The target is dTDP-4-dehydrorhamnose 3,5-epimerase from an Actinomycetes bacterium.

Target sequence: MAEFEKFGAIADGPTVDSSGTSVKGTIDGVLTRTVISHVDHRGRVFELINIERDPEFWNDPVIASYVFTIRPGTLKGWGVHEHKDDRYNLISGETMTVLYDARFDSPTYKHVQEVSLSPQGIRQLLIPAGVWHLSVNVALEETVLVNFPSQPYNYDAPDRLTMPWYSDSIPVDIEKYFPRQQLRRPSTD

Starting minibinder sequence: GYFKVDKELREKLEEVAKEVLGTDDPDKYKMAAFEFIMYFRRNIDVENMTDEEFLEAGREFFKKNM

Every structure here is predicted, and all statements about binding derive from those predictions rather than from measurement.

## Design 1

Lys28Gln/Met31Trp/Met38Asn, all in the binder's second helix, is predicted to weaken binding greatly. No reliable complex emerges. In the starting baseline, Met31 lies against target Trp132, Met163 and Ile170, and Met38 against target Glu82 and Gly130. A rigid indole may crowd the first patch, while a short, polar asparagine may leave the second uncovered.

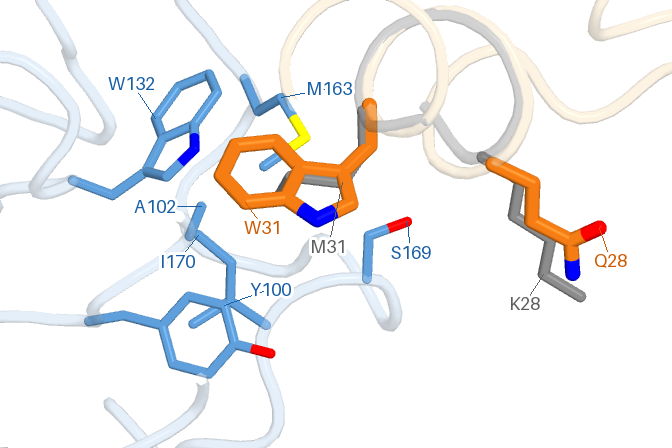
Met31Trp and Lys28Gln are overlaid on the baseline pose near target Trp132, Met163 and Ser169, with old side chains gray, new ones orange and target residues blue. In every panel, a dashed line is a polar contact in that particular model; the text follows the consensus of the predictions, so the two can differ.

## Design 2

Arg42Asn/Asn65Val ranks worse than the baseline. Binder Arg42 forms a salt bridge with target Asp105, which asparagine only grazes. Losing that pair plausibly costs more than is gained by removing a positive charge near target Arg103. Val65, in the third helix, still meets target Phe104.

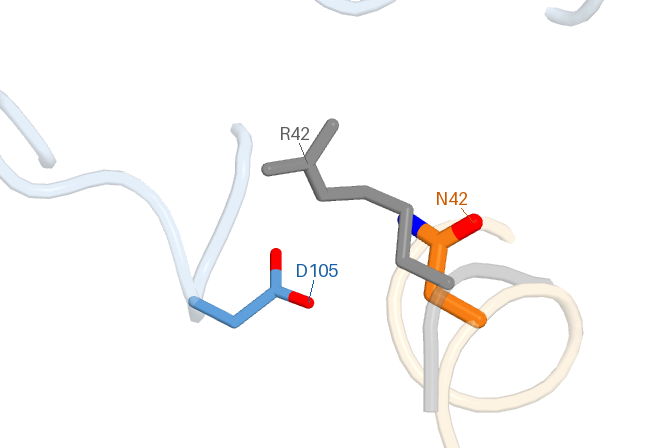
Arg42Asn is shown with target Asp105.

## Design 3

Glu35Asp/Asn43Pro comes out far behind in the prediction. The binder no longer docks convincingly. In the baseline, Glu35 hydrogen-bonds to target Tyr109 and Asn43 to target Asp105. Aspartate may be too short, and proline cannot donate a hydrogen bond and may distort the helix.

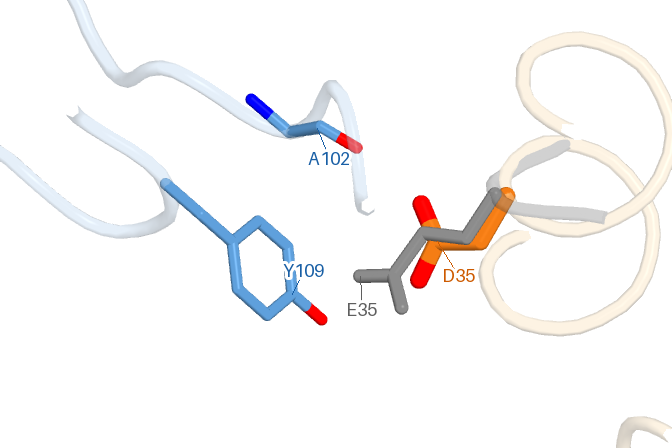
Glu35Asp is shown with target Ala102 and Tyr109.

## Design 4

Arg10Lys/Asp27Glu/Glu35Asp is predicted to bind more weakly. All charges are conserved, but reach changes. Binder Lys10 keeps the salt bridge to target Glu82 but leaves Leu161, and Glu27 keeps the hydrogen bond to target Ser167 but loses the backbone bond to Ser169. Asp35 loses target Tyr109 altogether, a likely contributor.

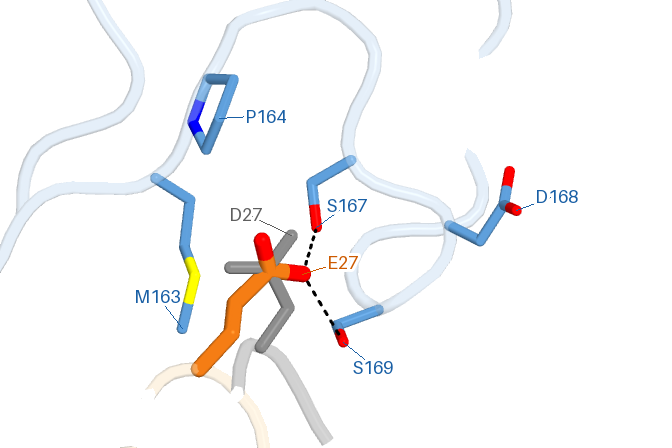
Asp27Glu is shown with target Met163, Ser167 and Ser169.

## Design 5

With Lys28Phe/Met31Phe/Asn65Ser, the design ranks far worse. Its placement on the target is uncertain. Binder Lys28 only brushes target Ser169 in the baseline, so the more closely packed Met31 is the stronger suspect. Its flexible chain may fit beside target Trp132 where a ring cannot.

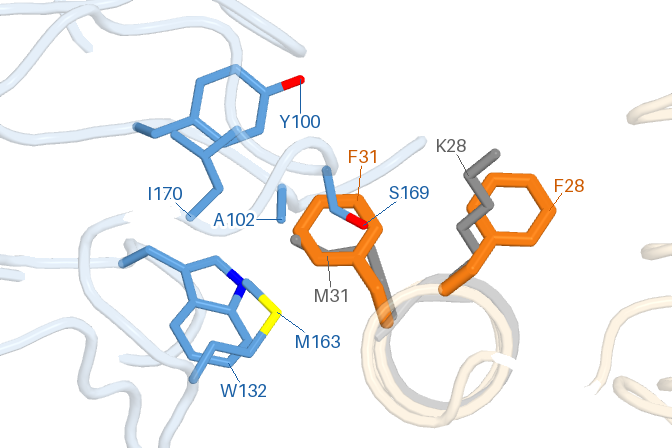
Met31Phe and Lys28Phe are shown with target Trp132, Met163, Ser169 and Ile170.

## Design 6

Asp27Glu/Phe34Trp/Ile37Thr is predicted to weaken binding sharply. No dependable binding mode remains. Binder Phe34 normally nestles among target Val80, Glu82, Ala102, Gly130 and Leu161, where tryptophan may fit less well. Glu27 allowed docking in design 4, and Ile37 hardly reaches the target, but the combination hides their separate effects.

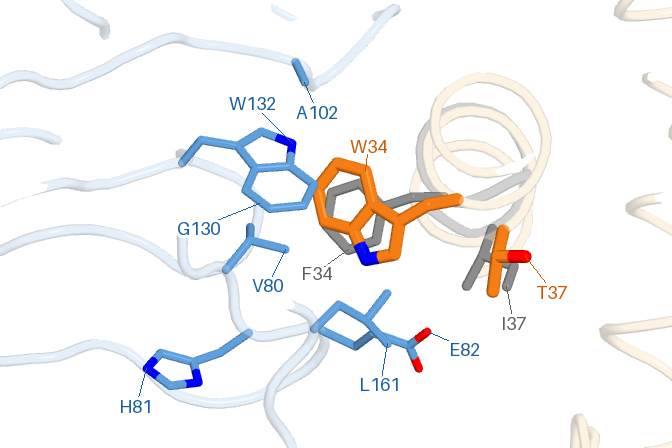
Phe34Trp and Ile37Thr are shown with target Val80, Glu82, Gly130 and Leu161.

## Design 7

The prediction puts Arg10Met/Arg42Asn/Asn65Gln far behind the baseline. Met10, in the first helix, gives up the salt bridge to target Glu82, and Asn42 the one to target Asp105, while Gln65 stays against target Phe104. The drop exceeds that of design 2, suggesting that both charge pairs contribute.

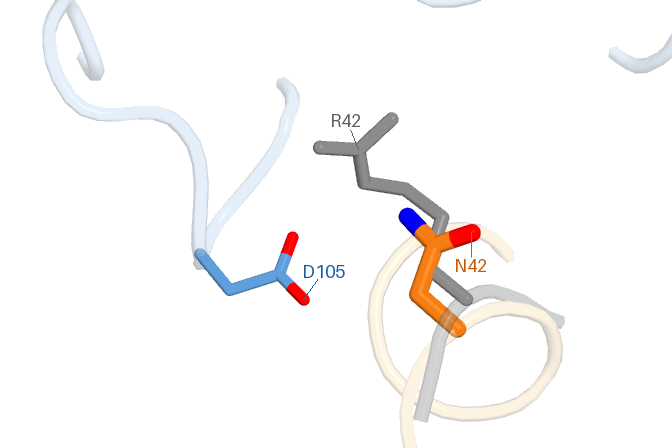
Arg42Asn is shown beside target Asp105.

## Design 8

Phe3Leu/Met38Leu is predicted to strengthen binding. Both replacements carry forward into a new baseline. Binder Leu38 retains methionine's contacts with target Glu82 and Gly130 and adds Arg103, so a branched hydrophobic side chain may fill this spot better. Position 3 has no persistent target contact before or after, though an indirect effect is possible.

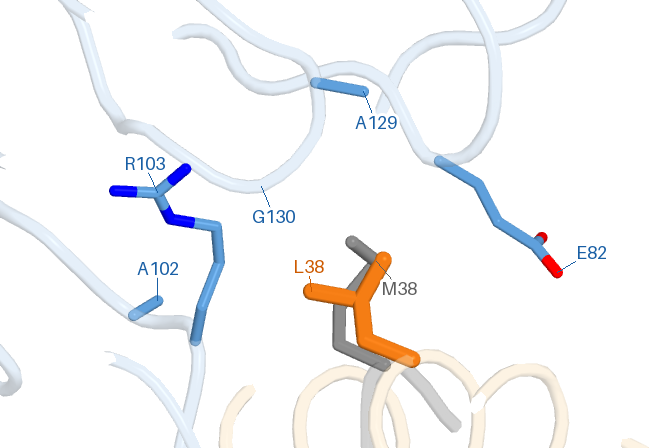
Met38Leu is shown with target Glu82, Arg103 and Gly130.

## Design 9

Phe34Leu/Leu38Phe/Arg41Ala ranks far worse. The complex cannot be modelled with confidence. Leucine may underfill the site by target Val80 and Leu161, while phenylalanine may crowd target Gly130. Alanine also removes the side chain that binder Arg41 extends to target Glu82 and His83.

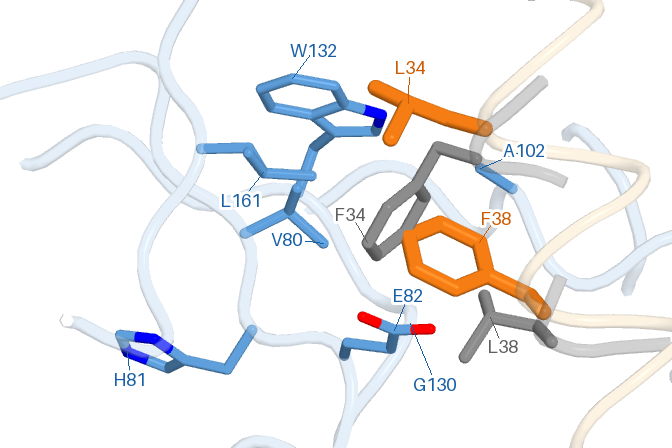
Leu38Phe and Phe34Leu are shown with target Val80, Glu82, Gly130 and Leu161.

## Design 10

For Phe34Trp/Leu38Arg/Asn65Ile, the prediction is weaker binding. Binder Trp34 is accommodated this time but loses target Gly130, and Ile65 still meets target Phe104. Arg38 gains a salt bridge to target Asp105, as does binder Lys28 to target Asp168. These apparently fail to offset losses elsewhere: the Arg10 salt bridge to target Glu82 and the Glu35 hydrogen bond to target Tyr109.

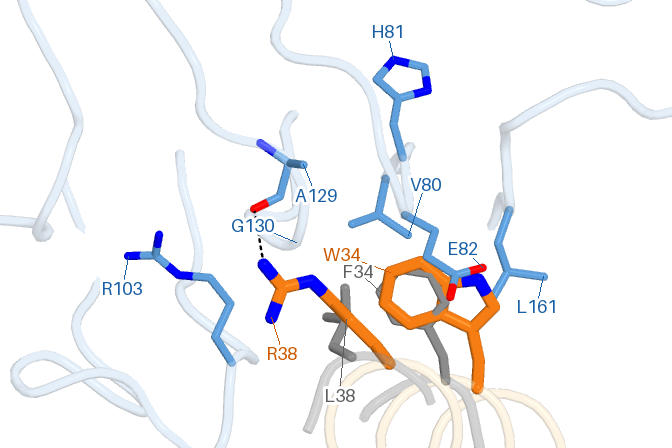
Phe34Trp and Leu38Arg are shown with target Val80, Glu82, Arg103 and Gly130.

## Design 11

Asp27Gln/Glu35Tyr/Ile37Leu is predicted to bind much more weakly. Binder Gln27 loses the hydrogen bond to target Ser167 and scarcely reaches Met163. Tyr35 trades target Tyr109 for contact with Phe104 and a hydrogen bond to Trp132, while Leu37 stays against target Glu82. The two original carboxylates seem better matched to the target's hydroxyl groups.

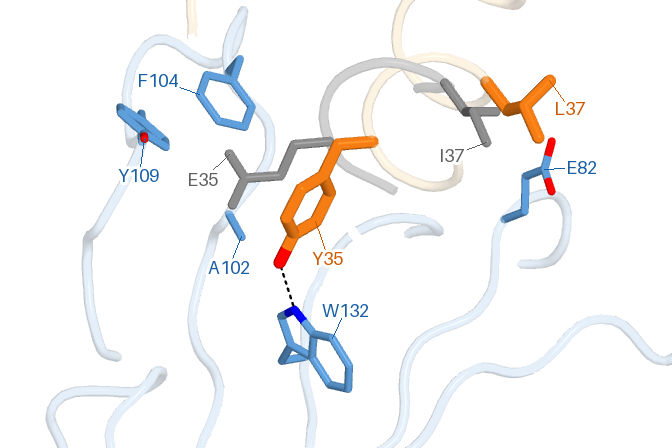
Glu35Tyr and Ile37Leu are shown with target Glu82, Phe104, Tyr109 and Trp132.

## Design 12

Glu14Arg/Lys30Gln/Ile37Thr comes out ahead in the prediction. It becomes the baseline. Binder Lys30 only skimmed target Leu161, whereas Gln30 rests against it and hydrogen-bonds to the backbone of target Thr162, the likeliest source of the gain. Arg14 has no lasting target contact, and Thr37 largely withdraws from target Glu82, so threonine alone is unlikely to explain design 6.

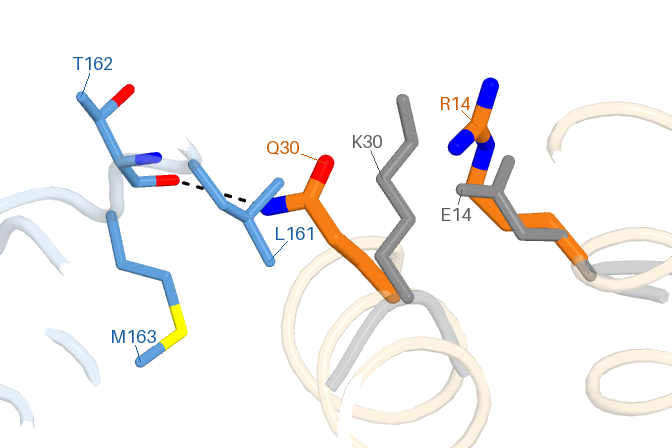
Lys30Gln and Glu14Arg are shown with target Leu161, Thr162 and Met163.

## Design 13

Lys4Glu/Gln30Thr/Asn65Phe is predicted to weaken binding. Binder Thr30 still touches target Leu161 but loses the bond to the Thr162 backbone, probably because it is too short. Glu4 remains off the interface, and Phe65 contacts target Phe104, as asparagine did.

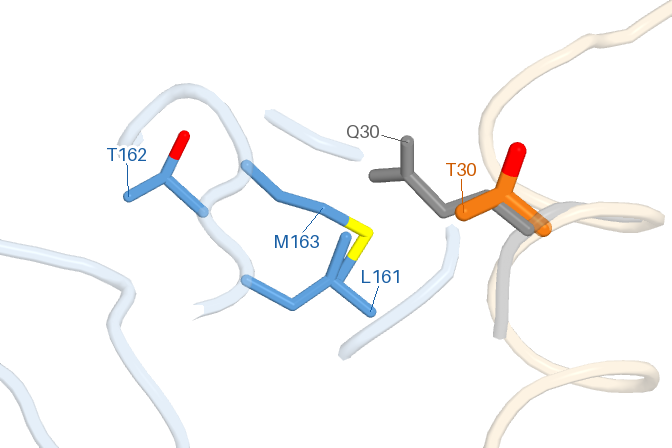
Gln30Thr is shown with target Leu161, Thr162 and Met163.

## Design 14

Val5Ile/Lys7Pro/Asn48Gly ranks about level with the baseline. The replacements are not kept. These binder positions, in loops and at the start of the first helix, make no sustained target contact with either side chain, which fits the unchanged result.

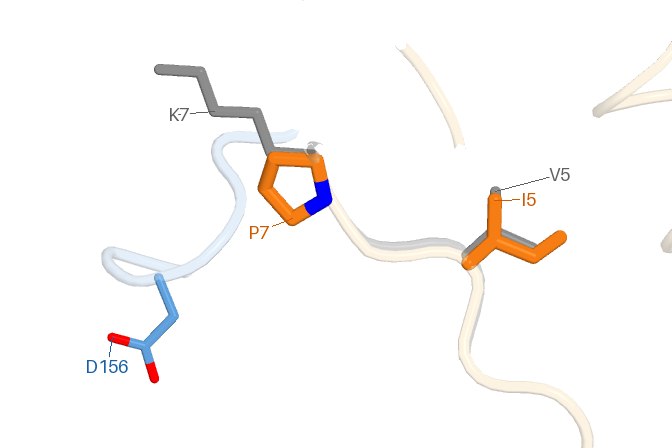
Lys7Pro and Val5Ile are shown with target Asp156.

## Design 15

Leu13Ala/Arg41Gln/Val46Ser is predicted to bind more tightly. All three replacements join the baseline. Binder Gln41 gives up arginine's salt bridge to target Glu82 and hydrogen bond to His83, and positions 13 and 46 stay off the interface, so direct contacts do not explain the gain. A small repositioning might: binder Lys28 gains a backbone hydrogen bond with target Ser169, and Phe34 regains target Ala102 while leaving His81.

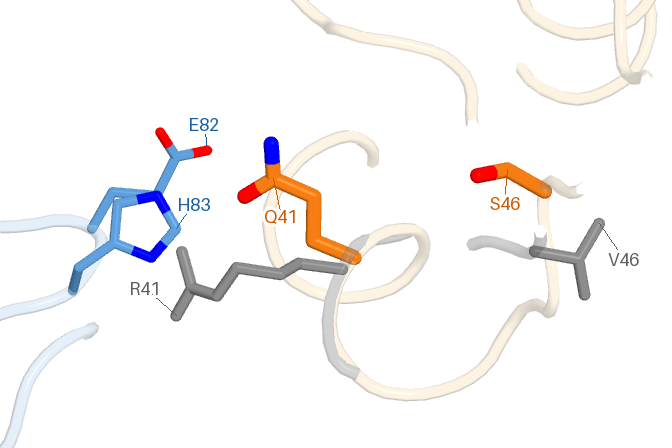
Arg41Gln and Val46Ser are shown with target Glu82 and His83.

## Design 16

Met31Tyr/Phe34Leu/Tyr39Ile falls far behind in the prediction. No trustworthy pose is found. Tyrosine brings another ring to binder position 31, beside target Tyr100 and Trp132, while leucine and isoleucine remove the rings facing target Val80 and Phe104, respectively. Any of these could spoil the fit.

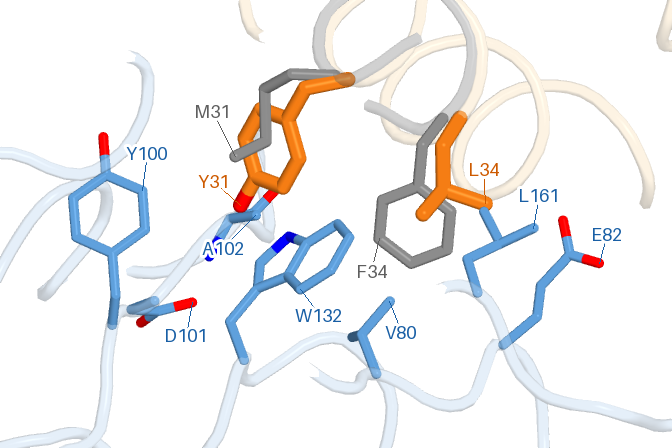
Phe34Leu and Met31Tyr are overlaid on the baseline pose near target Val80, Tyr100, Trp132 and Leu161.

## Design 17

Glu35Met/Gln41Leu/Asn43Asp ranks far worse. Docking is again unresolved. Methionine is a poor substitute for binder Glu35 as a hydrogen-bond partner of target Tyr109, and Asp43 would put a negative charge where asparagine bonds to target Asp105. Gln41 makes only faint contact, so its replacement seems less likely to be responsible.

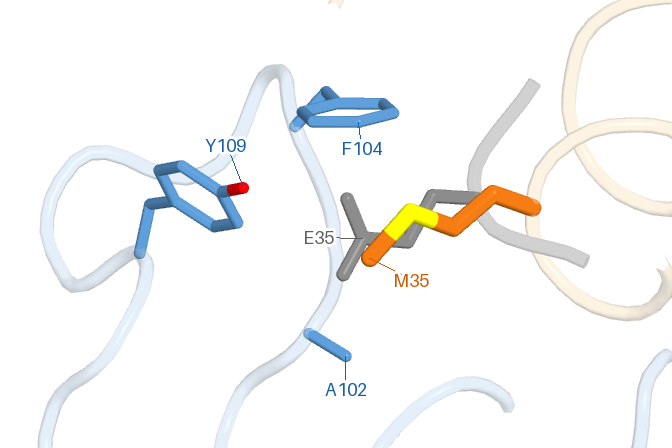
Glu35Met is shown with target Ala102, Phe104 and Tyr109.

## What the predictions favor

Design 15 is the best overall, ranking far better than the start with a confidently predicted interface. It carries Phe3Leu/Leu13Ala/Glu14Arg/Lys30Gln/Ile37Thr/Met38Leu/Arg41Gln/Val46Ser.

Final sequence: GYLKVDKELREKAREVAKEVLGTDDPDKYQMAAFEFTLYFQRNIDSENMTDEEFLEAGREFFKKNM

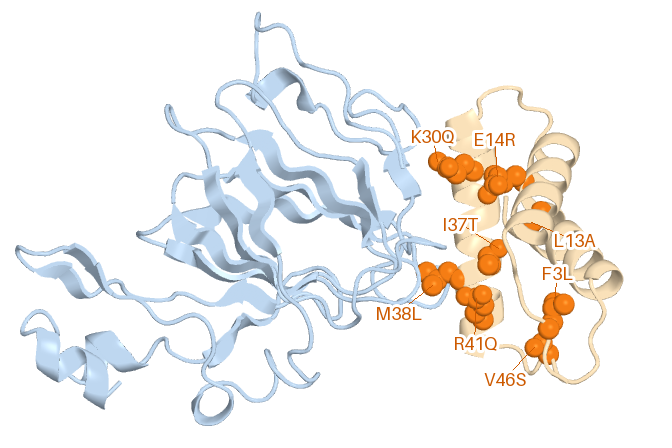
The final complex shows the target in pale blue and the binder in pale orange, with side chains that differ from the start as orange spheres.

Because replacements always came in groups, single-position preferences are inferences. The predictions favor a second helix with closely fitted hydrophobic residues: flexible Met31 against target Tyr100, Trp132, Met163 and Ile170, aromatic Phe34 by target Val80 and Leu161, and branched Leu38 by target Glu82 and Arg103. Binder Tyr39, Phe61 and Asn65 flank target Phe104.

Around this core, they favor polar groups of the right reach. Binder Arg10 and Arg42 supply positive charge to target Glu82 and Asp105. Binder Asp27, Gln30, Glu35 and Asn43 hydrogen-bond to target Ser167, the Thr162 backbone, Tyr109 and Asp105, respectively. Small or neutral polar residues suffice at binder positions 37 and 41.

The predictions argue against rings at binder position 31, resizing Phe34, shortening Gln30, replacing Glu35, neutralizing Arg10 or Arg42, and placing proline or an acid at position 43.